# Tuning a minibinder against a pentatricopeptide repeat protein

The starting design is a 67-residue minibinder that lays its first and third helices against a largely helical patch of its target, a pentatricopeptide repeat protein from Thalictrum thalictroides. The structures and binding effects described here, however plausible, are computed predictions, not measurements.

Target: MLGRSMKPDVVTYNSLIHGLCRFGRQKEALSLFEKMLSQNIKPNVTTCNILVDFLSKQGRMKDAFQIVEMMSHTGLKPDVVTYNSLIHGLCVLDQWNEAKKILVKIHGLCMTINGS

Starting binder: SKEIETRVLIIKIIIKVITRIEEKPNPKEYLIKKFEKTREKFKKAKTPESLEKVIKELLEVLDEMIQ

Computed backbone of the complex, before any changes:
């Protein structure tokens, strides 16, 4: 909790944001993310994965992709968890061609790490 | 190993996508059978090479289902 600490860390923000998302408190989760940024607490890949998963499950795919764009601009690399959340949201929306494009991207990343 | 784990994860994701498409009306029976056959290959696949073949076959099935 935030009670005794003067400045919560990224793990604390991630837990709070995730909890708010789980209970459907969407605006509060996004507001807390904005507070995190205003206090110069840098989001990490976990922060972004929480948001991408939440937005994707809500069908807010444009917003989910904006988080992924932000990851690129801040030096964070999307991982398989990031892409799996996007694929899920695209499948719920019957956007199969877009889901396949992401699957091909994940497979290509796997090949460049250690091709065989 | 990391190579095996990564490929298994990719395969599981592709299987979930194809399964959702199968819940929609009328995938062709040929594609359903190809999907079943590829899943049996996955159960036996223990090397990065055999897992890679499974990935490629699943992507082919997916391609044909979404056209």
């Amino acid at each position: 909790m935030l009670g005794r600490s003067m400045k919560p860390d990224v793990v604390t923000y991630n837990s709070l944001i995730h909890g708010l998302c789980r209970f459907g408190r969407q605006k509060e989760a996004l507001s807390l993310f904005e507070k995190m940024l205003s206090q110069n607490i840098k989001p990490n890949v976990t922060t972004c994965n929480i948001l991408v998963d939440f937005l994707s499950k809500q069908g807010r795919m444009k917003d989910a992709f904006q988080i992924v764009e932000m990851m690129s601009h801040t030096g964070l690399k999307p991982d398989v968890v990031t892409y799996n959340s996007l694929i899920h949201g695209l499948c719920v929306l019957d956007q199969w061609n877009e889901a396949k494009k992401i699957l091909v991207k994940i497979h290509g990343l796997c090949m460049t790490i250690n091709g065989s | 190993s990391k190579e095996i784990e990564t490929r298994v994860l990719i395969i599981k994701i592709i299987i979930k996508v194809i399964t959702r498409i199968e819940e929609k009306p009328n995938p062709k029976e040929y594609l359903i059978k190809k999907f079943e056959k590829t899943r049996e290959k996955f159960k036996k696949a223990k090397t990065p090479e055999s897992l890679e073949k499974v990935i490629k076959e699943l992507l082919e099935v997916l391609d044909e289902m979404i056209q």

On helix 1, the binder's Ile10, Ile13 and Ile14 cover the target's Ile87, Leu103, Ile106 and Cys110. Helix 3 runs from the target's His107 to Lys100 and Trp96, and Lys24, in a binder loop, forms a salt bridge with the target's Asp94.

Throughout, residues numbered 80 or higher belong to the target, and all others to the binder. Each step mutates the incumbent, the best design so far.

## Step 1

Glu3, on helix 1, rests against Asn114. Glu52, on helix 3, hydrogen-bonds to His107 and touches Met111. Do E3A and E52M improve predicted affinity?

Result: No, predicted affinity drops, and the incumbent stays. The pose shifts, Ala3 only grazes the target, and Arg7 and Ile10 leave Cys110. Met52 still meets His107 and Met111 but lacks the hydrogen bond, which may explain part of the loss.

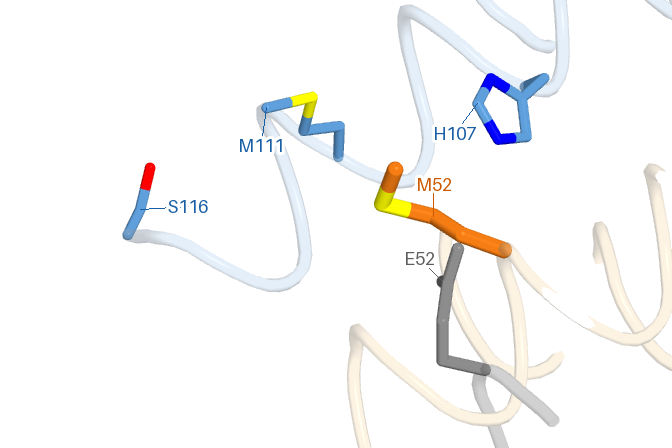
E52M beside the target's His107, Met111 and Ser116, with the old side chain gray, the new one orange and target residues blue. The close-ups each come from a single predicted structure, whose polar contacts are dashed; the text goes by what most predictions agree on, which may be fewer bonds.

## Step 2

E3A now accompanies I10V, which shortens a helix 1 side chain lying against Ile106 and Cys110. Is predicted binding lost?

Result: Yes, it declines sharply, and no reliable pose emerges. Valine may be too short to fill this hydrophobic spot, though E3A could contribute.

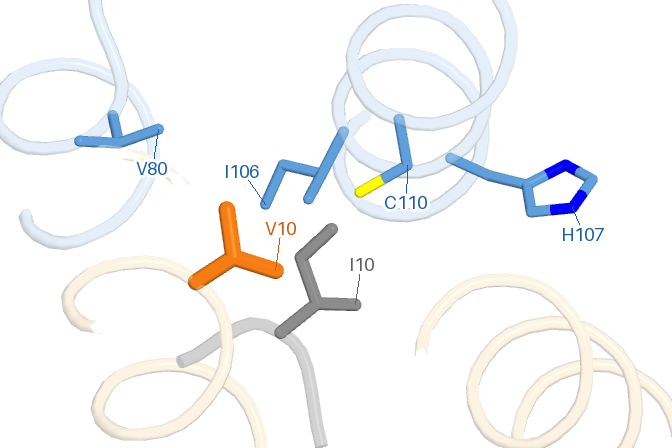
I10V with the target's Val80, Ile106, His107 and Cys110.

## Step 3

Arg20, on helix 1, leans on Trp96, while Leu59, on helix 3, just brushes Leu103 and His107. Does the R20S, L59F variant show enhanced predicted affinity?

Result: Yes, enhanced in the model, and it becomes the incumbent. Phe59 spreads across Lys100, Leu103, Val104 and His107, while Ser20 makes only glancing contact. Ile10 gains His107, Val17 trades Trp96 for Leu103, and Arg7 leaves Cys110. The ring plausibly fills space that leucine leaves empty, though neither mutation is tested alone.

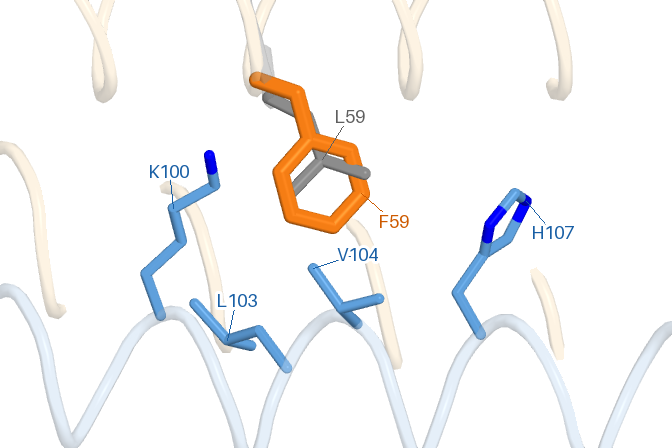
L59F with the target's Lys100, Leu103, Val104 and His107.

## Step 4

On helix 3, Glu52 hydrogen-bonds to His107 and Asp63 forms a salt bridge with Lys100. What are E52S and D63E likely to do to binding?

Result: Likely diminish it greatly; the variant is not dependably placed, and the incumbent stands. Serine may not reach His107, and glutamate, despite keeping the charge, may meet Lys100 at a poorer angle.

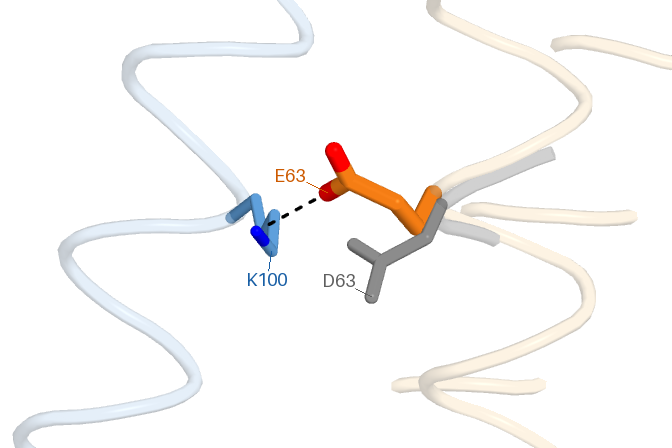
D63E with the target's Lys100.

## Step 5

Glu3 now has no stable partner, whereas Phe59 covers the patch around Leu103 and Val104. With E3D and F59R, is the binder predicted to bind more tightly?

Result: No; predicted binding is much weaker, with no convincing pose. Burying arginine's charge on a nonpolar patch near Lys100 is the likelier cause.

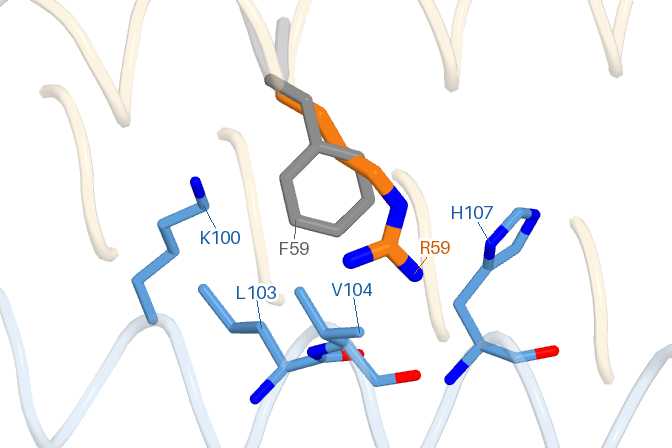
F59R, with the variant laid onto the earlier pose, beside the target's Lys100, Leu103, Val104 and His107.

## Step 6

Ile10 touches Ile106, His107 and Cys110; Lys24 pairs with Asp94 and leans on Trp96; Phe59 covers Leu103 and Val104. Would the I10A, K24P, F59D variant be preferred over the incumbent?

Result: No, the incumbent is expected to bind far better, and the variant's position is uncertain. Less hydrophobic bulk, a forfeited salt bridge and a buried carboxylate could each be responsible.

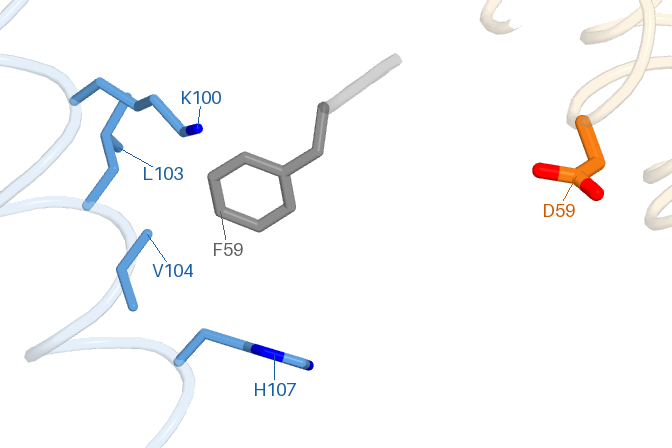
F59D, with the variant laid onto the earlier pose, beside the target's Lys100, Leu103, Val104 and His107.

## Step 7

Ile10 sits against Ile106, His107 and Cys110, and Ile66, near the end of helix 3, against Trp96, Asn97 and Lys100. Do I10L and I66L improve predicted affinity?

Result: Yes, predicted affinity improves, and both carry forward. The leucines keep the same partners, Thr6 moves from Cys110 to Ile113, and Ser20 gains a hydrogen bond to Trp96. Leucine preserves bulk and suits helices better than isoleucine, which may help where the contacts explain little.

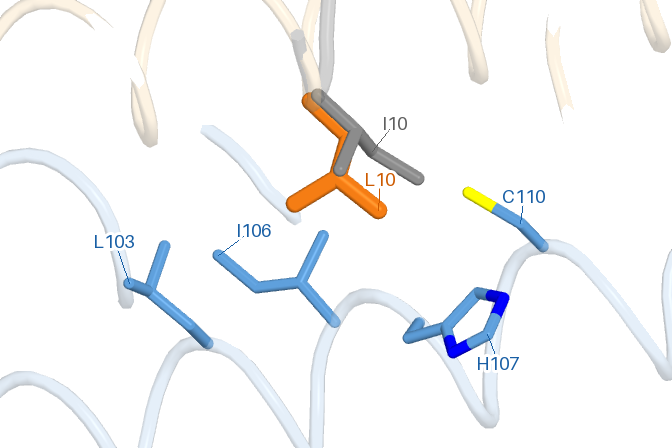
I10L with the target's Leu103, Ile106, His107 and Cys110.

## Step 8

Ile13, on helix 1, meets Asn84, Ile87 and Leu103. On helix 3, Ile55 touches His107 and Leu66 rests on Trp96, Asn97 and Lys100. Is predicted binding lost with I13Q, I55W and L66S?

Result: Yes, it falls steeply, with no trustworthy pose, so the incumbent remains. Glutamine and serine probably serve these nonpolar contacts poorly, and tryptophan may crowd His107.

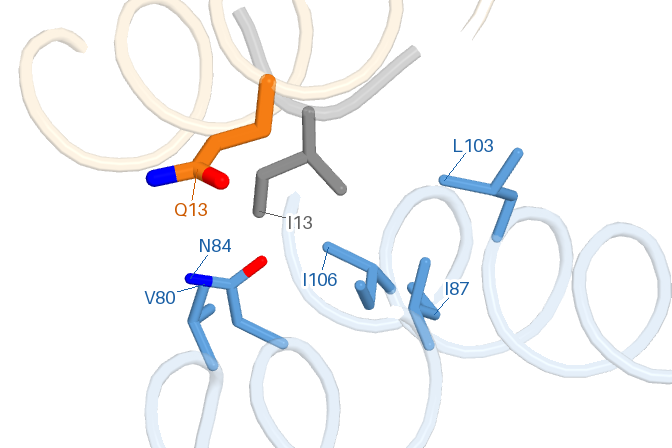
I13Q, with the variant laid onto the earlier pose, beside the target's Val80, Asn84, Ile87, Leu103 and Ile106.

## Step 9

Along helix 1, Lys2 grazes Ile113, Thr6 presses against it, and Lys12 has no lasting partner. Does the K2P, T6M, K12N variant show enhanced predicted affinity?

Result: No, it is greatly diminished, and the prediction settles on no clear pose. Proline and asparagine might disturb the helix, but the cause is unresolved.

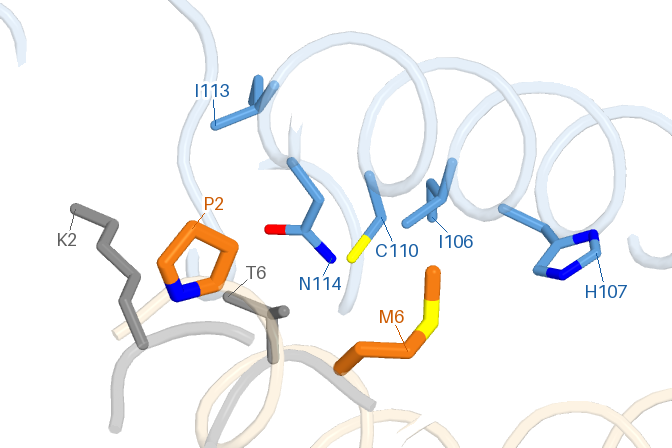
T6M and K2P with the target's Ile106, His107, Cys110, Ile113 and Asn114.

## Step 10

Thr6 touches Ile113, Ile13 meets Asn84, Ile87 and Leu103, and Glu29, on helix 2, has no steady target contact. What are T6M, I13M and E29K likely to do to binding?

Result: Likely enhance it, and all three join the incumbent. Met6 spans Cys110 and Ile113, Met13 switches to Val80, Tyr83 and Ile106, and Lys29 remains unpartnered. Arg7 regains Cys110, Leu10 adds Leu103, and Val17 adds Ala99. The long, flexible methionines may reach more nonpolar surface. Evidently T6M need not be harmful, which points to its companions in step 9.

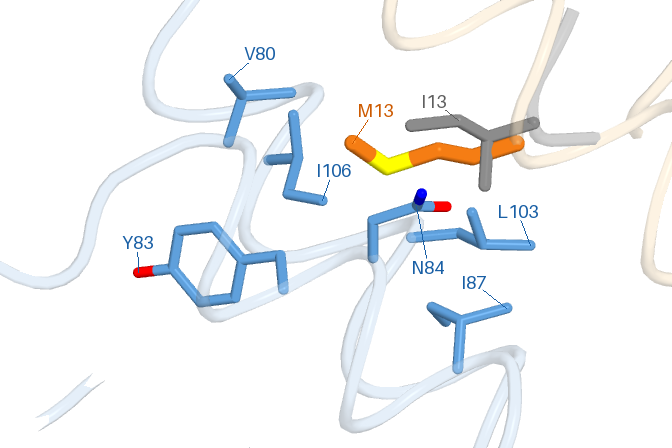
I13M with the target's Val80, Tyr83, Asn84, Ile87, Leu103 and Ile106.

## Step 11

Leu9, on helix 1, covers Val80. On helix 3, Pro48 has no regular partner and Glu52 hydrogen-bonds to His107. With L9A, P48V and E52M, is binding predicted to be tighter?

Result: No; it is predicted to be far weaker, without a credible pose. Alanine probably uncovers Val80, and methionine cannot reproduce glutamate's hydrogen bond.

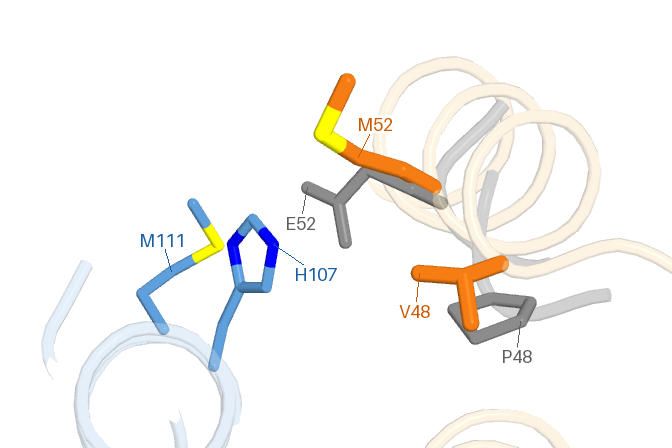
E52M and P48V, with the variant laid onto the earlier pose, beside the target's His107 and Met111.

## Step 12

Arg7, on helix 1, lies against Cys110, and Ile55 against His107. Would the R7I, I55V variant be preferred over the incumbent?

Result: No, the incumbent is predicted to bind better. Both new residues keep the old partners, so the contacts do not explain the drop. Shorter side chains may simply fit less snugly.

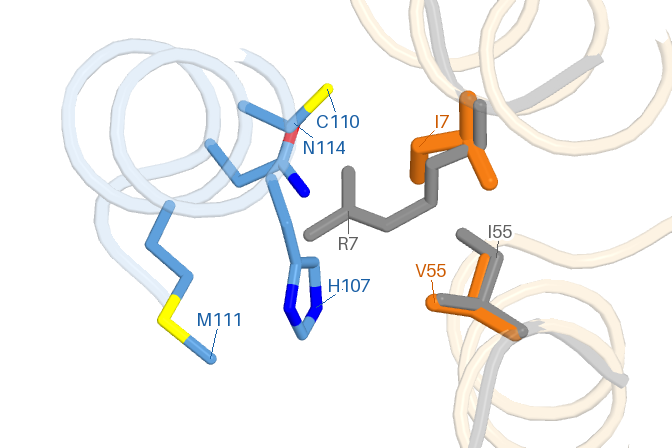
R7I and I55V with the target's His107, Cys110, Met111 and Asn114.

## Step 13

In mid helix 1, Lys12 holds no steady contact and Lys16 skims Asn84 and Ile87. Do K12P and K16R improve predicted affinity?

Result: No, predicted affinity drops sharply. Arg16 reaches His88 and Pro12 grazes Asn84, but the pose moves, breaking the contacts of Glu3 with Asn114, Met6 with Ile113 and Arg7 with Cys110. Proline lacks a backbone NH and probably distorts the helix.

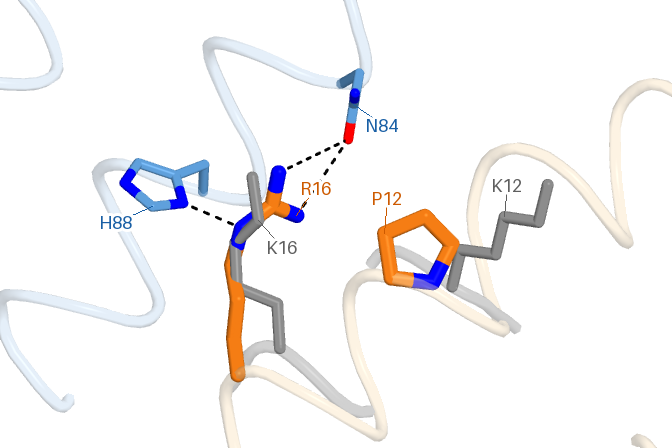
K16R and K12P, with the old binder laid onto the new pose, beside the target's Asn84 and His88.

## Step 14

Arg7 touches Cys110, loop residue Asn26 has no stable partner, and Glu52 hydrogen-bonds to His107. Is predicted binding lost with R7N, N26P and E52M?

Result: Yes, it declines heavily, and no pose is well supported. Every variant lacking Glu52 fares worse, suggesting that its hydrogen bond matters, although other mutations always accompany the change.

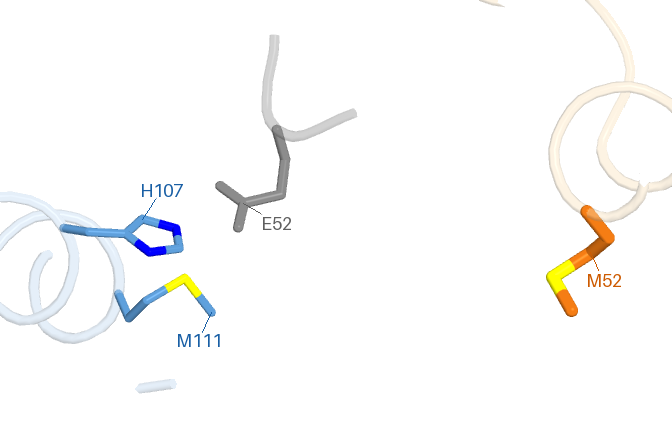
E52M, with the variant laid onto the earlier pose, beside the target's His107 and Met111.

## Step 15

Met6 spans Cys110 and Ile113, and Phe59 covers Leu103, Val104 and His107. Does the M6I, F59M variant show enhanced predicted affinity?

Result: No, it is much diminished in the model. The binder shifts, Ile6 meets Ile106 instead, and both Met59 and Leu10 lack contact with His107. Hydrophobicity alone seems insufficient; methionine's reach at position 6 and the ring at 59 may both matter.

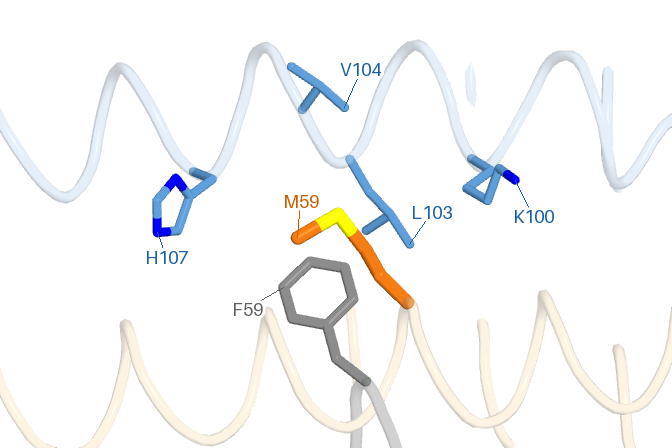
F59M with the target's Lys100, Leu103, Val104 and His107.

## Step 16

Lys16 skims Asn84 and Ile87, while Glu22 on helix 1 and Lys34 on helix 2 have no steady partners. What are K16G, E22M and K34R likely to do to binding?

Result: Likely almost nothing, so the incumbent stays. None of the new residues engages the target consistently, which suggests these positions contribute little to the interface.

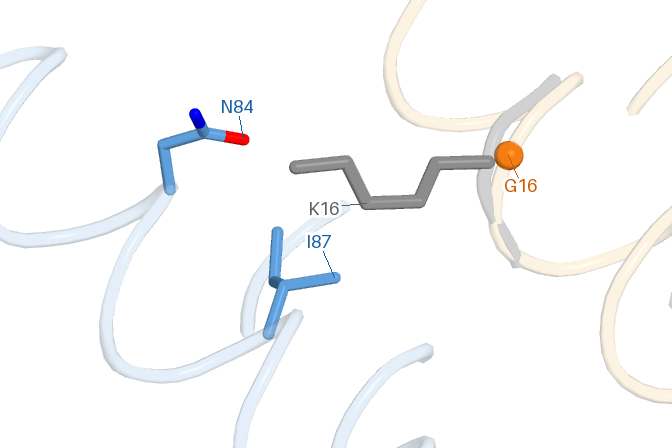
K16G with the target's Asn84 and Ile87.

## Step 17

Lys2 now rests on Ile113, and Met13 reaches Val80, Tyr83 and Ile106. With K2L and M13V, is the binder predicted to bind more tightly?

Result: No; predicted binding is far weaker. In a shifted pose, Leu2 meets Cys110, Val13 meets Leu103, and Met6 loses Ile113. Valine is probably too short to hold methionine's partners, though K2L may share responsibility.

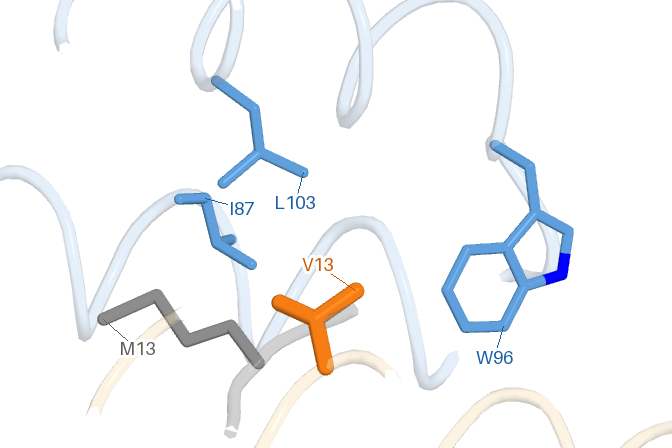
M13V, with the old binder laid onto the new pose, beside the target's Ile87, Trp96 and Leu103.

## What the target wants

The best design is the incumbent from step 10, carrying T6M, I10L, I13M, R20S, E29K, L59F and I66L. It is predicted to bind far better than the start, with a confidently modelled interface.

Final binder: SKEIEMRVLLIKMIIKVITSIEEKPNPKKYLIKKFEKTREKFKKAKTPESLEKVIKELFEVLDEMLQ

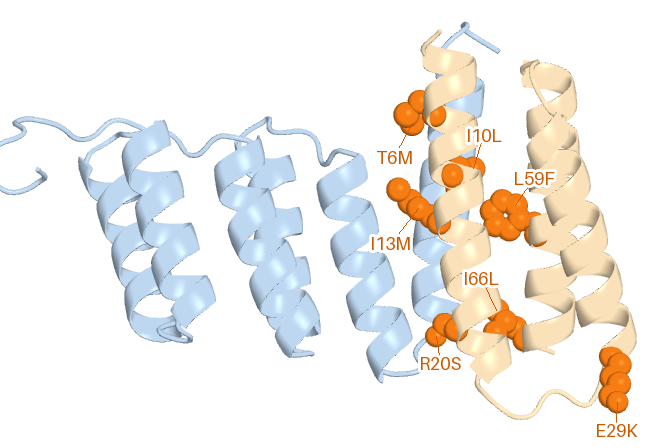
The final complex, with the target pale blue, the binder pale orange and side chains that differ from the start as orange spheres.

The predictions favor generous nonpolar coverage around the target's Leu103, Ile106 and His107. Helix 1 supplies it with long methionines at positions 6 and 13 and leucine at 10, supported by Leu9, Ile14 and Val17. Helix 3 adds Ile55, an aromatic ring at 59, and Leu66 against Trp96. The favored designs also retain polar pairs: Glu52 with His107, Asp63 with Lys100, and Lys24 with Asp94.

Because the mutations come in groups, individual preferences remain inferences. The predictions argue against shrinking the nonpolar contacts, putting polar or charged side chains at 13, 59 or 66, replacing Glu52, and placing proline in the middle of helix 1.